# Designing an antibody against an arginine-rich face of a TetR regulator

An arginine-rich surface poses an awkward problem for a binder. Each arginine ends in a positive charge that needs water or a polar partner, yet its stalk and flat tip can also rest against nonpolar groups. At this site, on a TetR family transcriptional regulator from Actinomyces, acidic residues lie among the arginines, so a charge that suits one spot may be repelled at the next.

Target sequence: MERDEIIESIVSEYDLEAGFIGQLRMRRFDRAGARRISDAIRRISPEGDVFDIRMARHLYAIPILAYWQRERLPSGEQCDLDEFVDRLFEVCVHALGAP

Starting antibody Fv: VH: EVKLHQSGAELVNPGASVKISCKAPGYTSTDSYMEWVKQRPGHGLEWIGEIHIDDGETNYNEKFKDKATFTADTSSNTAYMQLSSLTSDDSAVYYCAKDDPQYWGQGTTVTVSS VL: DIELTQSPSSMYASLGERVTITCKASQDIGNNVNWFQQKPGKSPKTLIYHANKLADGVPSRFSGSGSGQDYSLIISSLEFEDMGIYYCLQLMYSPVTFGGGTKLELK

Folding the sequences together gives this model.
Amino acid sequence: MERDEIIESIVSEYDLEAGFIGQLRMRRFDRAGARRISDAIRRISPEGDVFDIRMARHLYAIPILAYWQRERLPSGEQCDLDEFVDRLFEVCVHALGAP
Amino acid sequence: EVKLHQSGAELVNPGASVKISCKAPGYTSTDSYMEWVKQRPGHGLEWIGEIHIDDGETNYNEKFKDKATFTADTSSNTAYMQLSSLTSDDSAVYYCAKDDPQYWGQGTTVTVSS
Amino acid sequence: DIELTQSPSSMYASLGERVTITCKASQDIGNNVNWFQQKPGKSPKTLIYHANKLADGVPSRFSGSGSGQDYSLIISSLEFEDMGIYYCLQLMYSPVTFGGGTKLELK
Repeated sequence: MERDEIIESIVSEYDLEAGFIGQLRMRRFDRAGARRISDAIRRISPEGDVFDIRMARHLYAIPILAYWQRERLPSGEQCDLDEFVDRLFEVCVHALGAP
Repeated sequence: EVKLHQSGAELVNPGASVKISCKAPGYTSTDSYMEWVKQRPGHGLEWIGEIHIDDGETNYNEKFKDKATFTADTSSNTAYMQLSSLTSDDSAVYYCAKDDPQYWGQGTTVTVSS
Repeated sequence: DIELTQSPSSMYASLGERVTITCKASQDIGNNVNWFQQKPGKSPKTLIYHANKLADGVPSRFSGSGSGQDYSLIISSLEFEDMGIYYCLQLMYSPVTFGGGTKLELK
């Protein structure tokens, strides 16, 4: 099922050594991981008014977890994180619609 | 199998400019980056930079910021790289690649005559 | 810029042998390594992405491993068509950088 594949891709990003979220906790901005997350979210296809709760949990958790790490990043990478969060919001609006 | 198609070989004079095209199949996403890579014997492979096909966002390797200019045409899923003020150091094979890079073009040979 | 050091720079191997090529990064790159093959006069072909994921259409005799700074490409049983030059690249940090390559020749 394609939703399960997308969710597995996002879950892998929590890995402490190989995931985007794990790298942020180690004070490193993973540019390739940011793109993997954005690409995964672009593949979301809501079916009418029905949306997978597992996906919804990740969509709100990722920007919060990323933002919590912002001040711990080197100053140059703080801008990269800000750009990621802005891009993620745009991708979510495109996939789900504006709030 | 994703196949990227690049424009043909170029033989150009020093100081001129050249524009290389790279077309992705219409079924591939335009919400992705096209990467550009230079290959010369003895200098290895060098990342020139990238362009997002949909929104035109560019990221350049600082080494190539004054040499290369990227553009894209979303409707044709095509990226372009213009190389300016050509010198013999610009003689190389240039590849486009899609998605970090994962899918590669066939390469475009640029030869700057002396 | 992140340096990638490949070893060996060249090697000979026989059909059916297990081949291992290594790529060492100058700092931790979080599994953000791709491996690709280039045959003489041909365009590159991606084999492995994200350190250990097999690209579409690539034979299962290819695999990748590693973490942190140390990564390997493994060919479990060498075939004639596997001759060529193998490269690693890192994509965690800008600019994207490449290893120097490993030339694989038939013994």

All structures and binding effects described here come from computation, and none is a laboratory measurement. Antibody residues carry HC for the heavy chain or LC for the light chain, and unprefixed residues belong to the target. Numbering runs sequentially along each chain and follows no antibody scheme.

In the starting model, HC acids pair with R31, R35, R42 and R87. The LC covers the loop around A18, the strand from R28 to D30, and the neighbouring helical residues. Each candidate modifies the best design so far and is compared with it.

## The LC contact patch and the HC binding loops

Applied to the starting design, LC H50D with LC M92L is predicted to be highly detrimental to binding. LC H50, in CDR-L2, hydrogen-bonds to the backbone of A18 and rests against A18 and R36, while LC M92, in CDR-L3, lies across Q23, R28 and D30. Aspartate lacks the histidine ring, and leucine is branched where methionine is flexible. Either could spoil the fit, but the candidate has no reliable bound model in which to check.

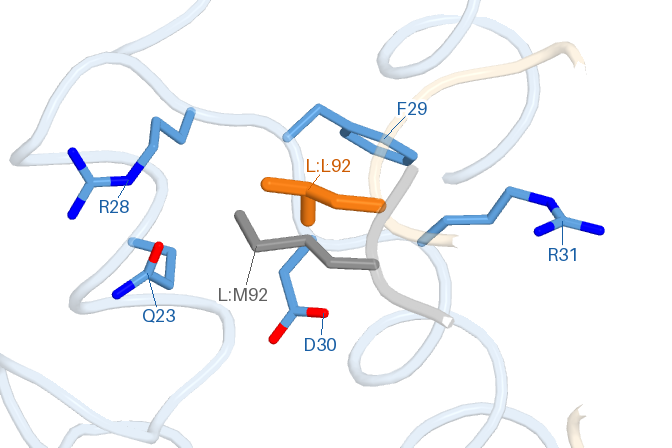
LC M92L near target Q23, R28 and D30, with the old side chain in gray, the new one in orange and target residues in blue. Dashes in these pictures mark polar contacts in a single prediction; the text goes by what most predictions agree on, which may be fewer bonds.

For HC Y33V, HC D55R and LC N31D together, predicted binding deteriorates sharply. Originally HC Y33 leans on R35, HC D55 forms a salt bridge with R87, and LC N31 touches A18. The new complex cannot be placed with confidence. Turning an arginine's acidic partner into another arginine is a plausible cause, though the loss of the tyrosine ring may also matter.

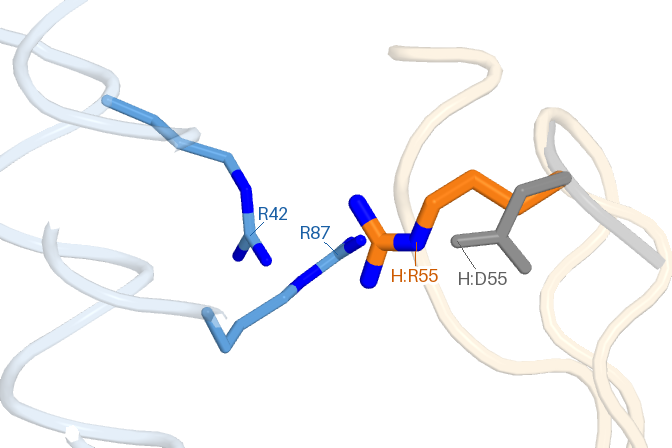
HC D55R laid onto the earlier design's pose, with target R42 and R87.

The candidate carrying HC D100E and LC Y93R is expected to perform far worse than the starting design, and yields no dependable pose. HC D100, in CDR-H3, pairs with R35, and glutamate keeps that charge while lengthening its reach. LC Y93 only grazes R28 and R31, so an arginine there would bring positive charge close to both.

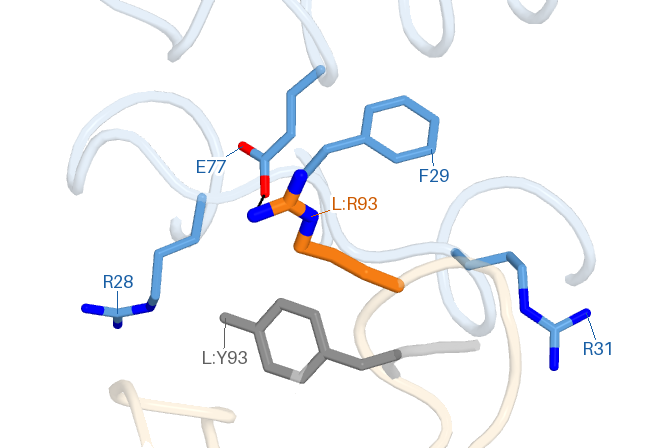
LC Y93R with target R28, F29, R31 and E77.

## Around R31, R87 and the A18 loop

With LC L91V applied, modelled binding is enhanced. Like leucine, valine touches A32 and hydrogen-bonds to R31 through its own backbone, so the local contacts do not explain the gain. Elsewhere, HC E35 acquires a salt bridge with R31, perhaps because the shorter side chain lets that arginine settle differently. This candidate becomes the best design so far.

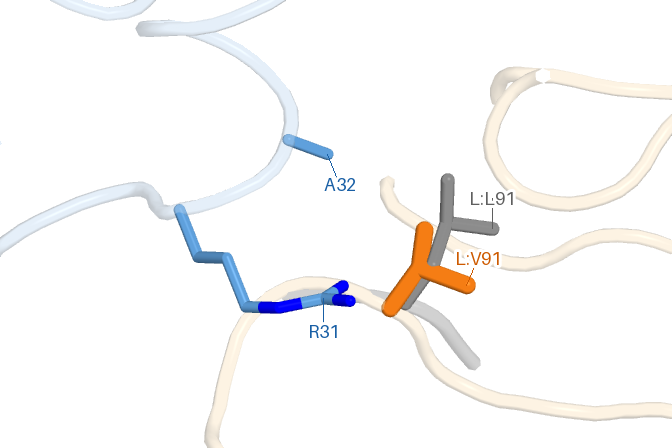
LC L91V beside target R31 and A32.

Added to this design, HC E57Y is predicted to be very damaging to binding. The CDR-H2 glutamate has mixed surroundings, forming a salt bridge with R87 while sitting near the like charge of E83. Tyrosine removes both attraction and repulsion, and no trustworthy pose results. In this setting, the attraction may be the more important of the two.

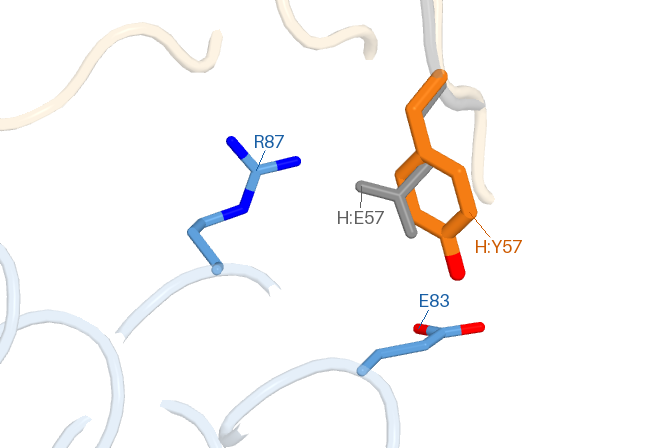
HC E57Y laid onto the earlier design's pose, near target E83 and R87.

For HC E50M with LC G30S, computed binding falls steeply and the docking becomes uncertain. HC E50 bridges to both R31 and R35, which uncharged methionine cannot do. LC G30 just brushes E17, A18 and Q23, where even serine might be crowded. The lost charge is the likelier explanation, but neither substitution is tested alone.

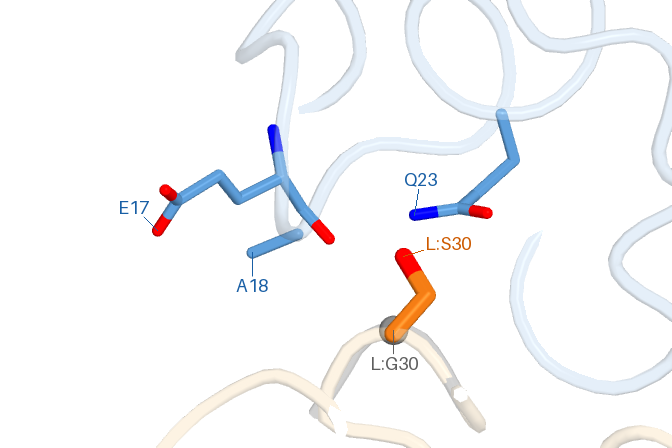
LC G30S laid onto the earlier design's pose, near target E17, A18 and Q23.

## The LC loops and the target strand

The form with LC N31R and LC M92Y is expected to bind far worse than the best design so far. LC N31 sits against A18. LC M92 covers Q23, R28 and D30 and shares a backbone hydrogen bond with R31. A long cation and a rigid ring may be hard to accommodate together, although no credible pose is available to show this.

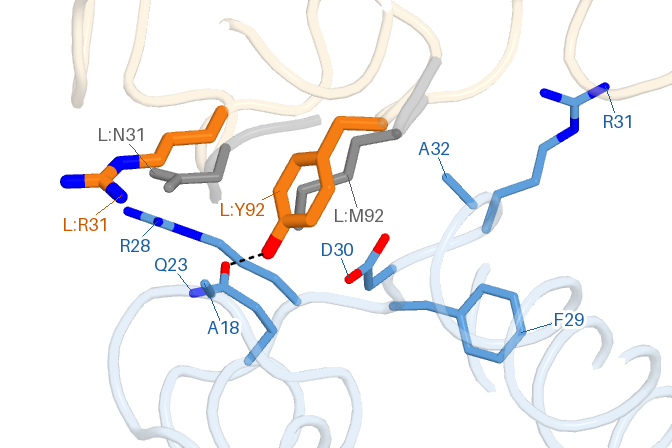
LC M92Y and LC N31R, with target residues including A18, Q23, R28 and D30.

With HC G56S, LC V91H and LC M92R applied, predicted binding is reduced. LC R92 forms a salt bridge with D30 and a hydrogen bond to the backbone of E17, both sensible uses of arginine. LC H91 keeps the backbone bond to R31 but loses valine's contact with A32, and HC position 56 has no steady target contact in either form. The pose shifts, bringing HC H52 against R42 but separating HC D31 from it. These changes may outweigh what the arginine offers.

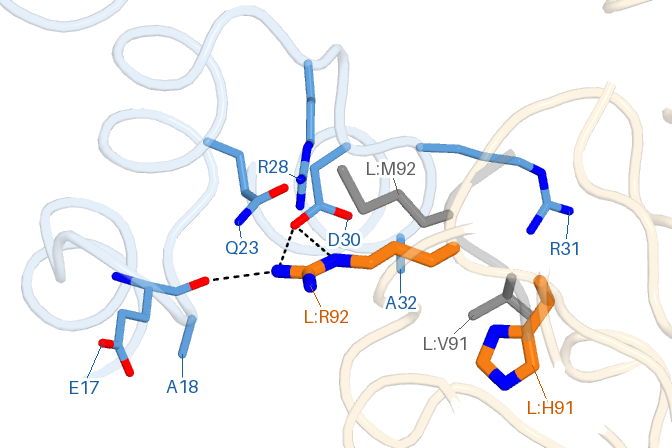
LC M92R and LC V91H, with target residues including E17, Q23, D30, R31 and A32.

The combination of HC E57Y, LC Q27Y and LC M92R is predicted to be beneficial for binding. LC R92 pairs with D30, hydrogen-bonds to the backbones of E17 and A18, and makes backbone bonds with R31 and A32. LC Y27 rests on R28, which the glutamine did not steadily reach. HC Y57 exchanges the salt bridge with R87 for close packing against it and removes the charge near E83.

The pose shifts here too, and HC D31 loses its pairing with R87. Since HC E57Y fares badly alone, its effect seems to depend on its partners, perhaps through this repositioning. No single substitution can take the credit, and all three are carried forward.

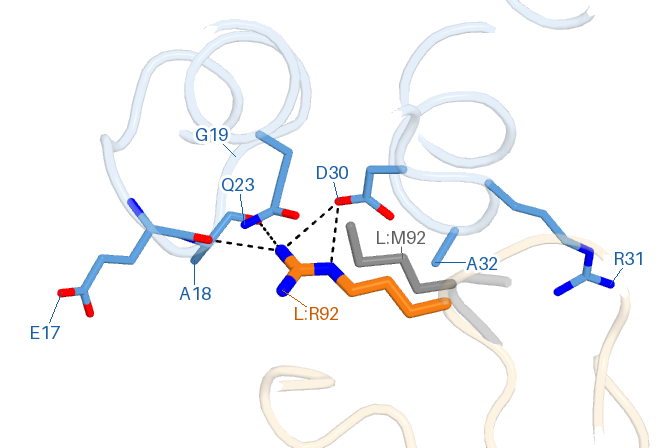
LC M92R with target residues including E17, A18, Q23 and D30.

## CDR-H1 and the helix bearing R35

For HC Y33W with LC N32Y, predicted binding deteriorates. HC W33 keeps the tyrosine's contacts with R35 and R87 but loses its hydrogen bond to R87. LC N32 has only slight contact with A32 and R36, whereas LC Y32 presses against A32 and hydrogen-bonds to R36. With such a mixed exchange, the contacts do not clearly explain the decline.

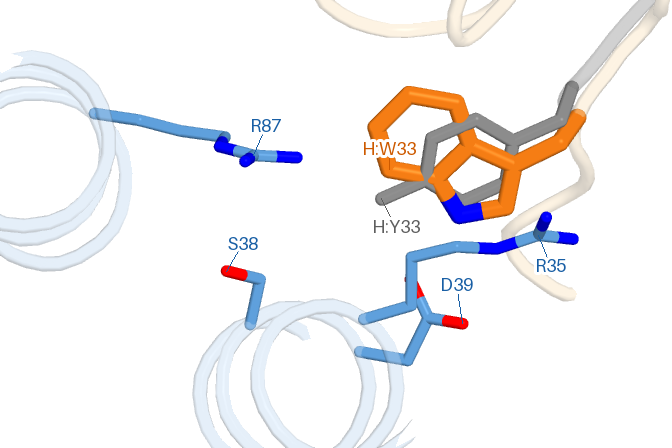
HC Y33W with target R35, S38, D39 and R87.

The candidate with HC Y33E, HC D100K and LC Y93R is expected to perform far worse than the best design so far, and lacks a convincing pose. HC D100 now pairs with R31 and R35, which lysine would repel. LC Y93 now lies along R28, F29 and D30 and hydrogen-bonds to Q23. Glutamate at HC position 33 might attract R35 and R87, but it gives up the ring that rests on them. Charge reversal and lost aromatic surface could both contribute.

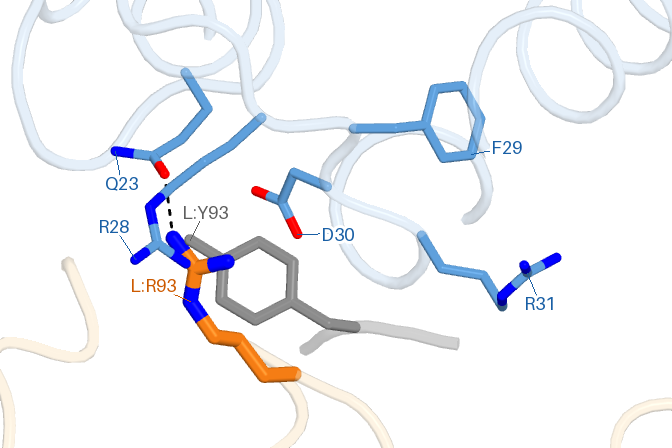
LC Y93R with target Q23, R28, F29, D30 and R31.

With HC Y33R, HC D54G and LC Y27V applied, modelled binding is greatly reduced. HC R33 gains a salt bridge with D39 but places its charge close to R35 and R87. Glycine removes the light contact of HC D54 with R42, and LC V27 scarcely reaches R28. LC R92 also loses its bond to the A18 backbone. One new ion pair apparently cannot offset the repulsion and lost contacts.

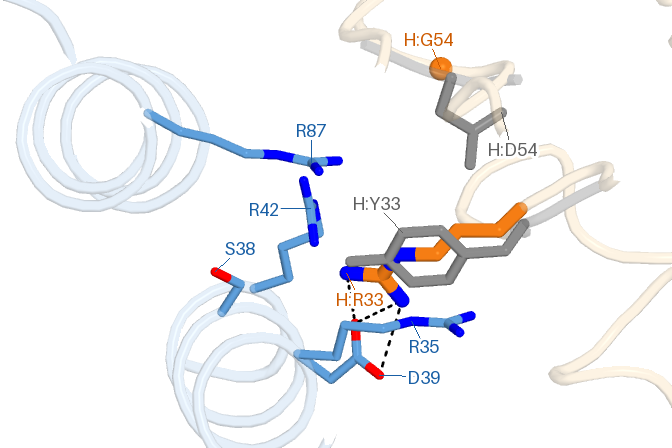
HC Y33R and HC D54G, with target residues including R35, D39, R42 and R87.

Applied together, HC S32P and HC Y33W are predicted to benefit binding. The tryptophan stays against R35 but leaves R87 and hydrogen-bonds to D39, presumably through its ring NH. HC P32 only skims D39, where serine had no steady contact. Proline may shape the loop so that the larger ring sits differently than in the earlier tryptophan candidate, though that one also carried LC N32Y.

Elsewhere, HC Y57 bonds to the backbone of E83, HC E50 closes against R35, and LC S94 meets R31. The gain comes despite HC D100 losing its salt bridges with R31 and R35. Both substitutions join the best design so far.

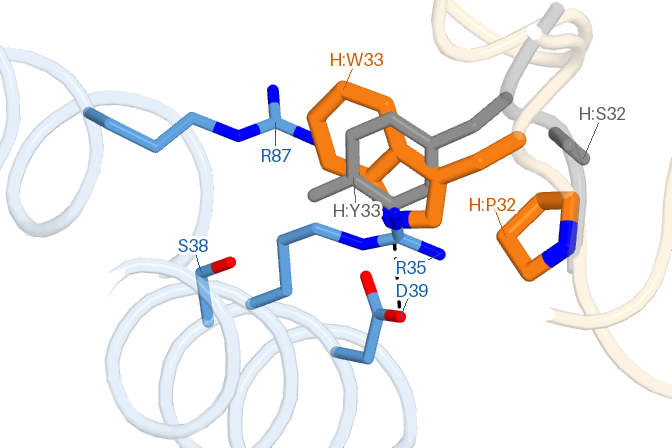
HC Y33W and HC S32P, with target R35, S38, D39 and R87.

## CDR-L3 between R31 and the A18 loop

For LC Y27Q, LC I29V and LC V91H, computed binding declines. Glutamine retains only a glancing contact with R28, where tyrosine fitted closely. LC position 29 has no steady target contact before or after, and LC H91 preserves the backbone bond to R31. HC D100 regains its salt bridge with R35 without rescuing the candidate. The lost ring is a reasonable suspect, but so is the histidine, which has appeared in a weaker candidate before.

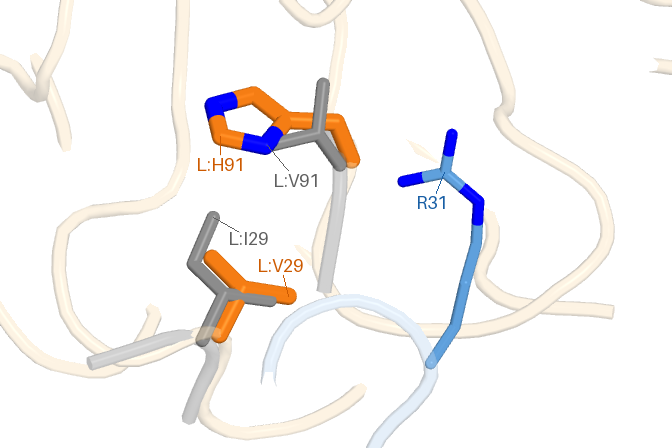
LC V91H and LC I29V, with target R31.

The form with HC G56S and LC R92K is expected to bind worse than the best design so far. Lysine keeps the salt bridge with D30, the contact with Q23 and the backbone bonds with R31 and A32, but loses the hydrogen bonds to the E17 and A18 backbones. This suggests that arginine's broad, hydrogen-donating tip matters beyond its charge. HC S56 again has no steady target contact, although an effect on loop shape cannot be excluded.

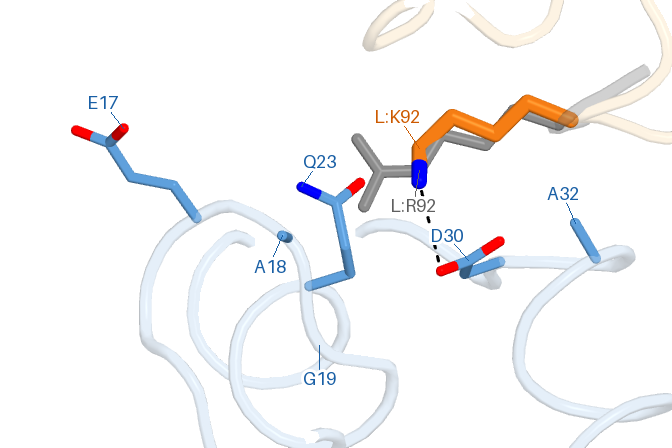
LC R92K with target residues including E17, A18, Q23 and D30.

## The interface as a whole

The best design overall carries HC S32P, HC Y33W, HC E57Y, LC Q27Y, LC L91V and LC M92R. It is predicted to bind far better than the starting design, and its modelled interface is moderately confident.

Its sequence: VH: EVKLHQSGAELVNPGASVKISCKAPGYTSTDPWMEWVKQRPGHGLEWIGEIHIDDGYTNYNEKFKDKATFTADTSSNTAYMQLSSLTSDDSAVYYCAKDDPQYWGQGTTVTVSS VL: DIELTQSPSSMYASLGERVTITCKASYDIGNNVNWFQQKPGKSPKTLIYHANKLADGVPSRFSGSGSGQDYSLIISSLEFEDMGIYYCLQVRYSPVTFGGGTKLELK

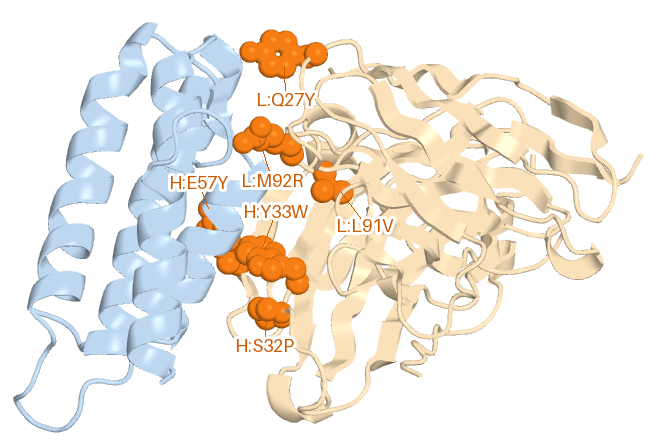
The whole final complex, with the target in pale blue, the binder in pale orange and side chains that differ from the start as orange spheres.

The predictions favor acids facing the target's arginines: HC E35 and HC E50 for R31 and R35, HC D31 for R35, HC D54 for R42, and HC D55 for R42 and R87. Aromatic rings complement them, with HC W33 on R35, HC Y57 on R87, LC Y27 on R28 and LC Y93 along the strand. The HC rings are favored in particular combinations, tryptophan with HC P32 and tyrosine with the new residues at LC positions 27 and 92.

In CDR-L3, the models prefer a compact valine at LC position 91 and an arginine at LC position 92 that reaches both D30 and the E17–A18 backbone. They disfavor candidates that strip away the central acids or aromatic rings, or that put positive charge beside target arginines, as at HC positions 33, 55 and 100 or LC position 93. Most of these preferences rest on combined substitutions, so each is best judged together with its neighbours.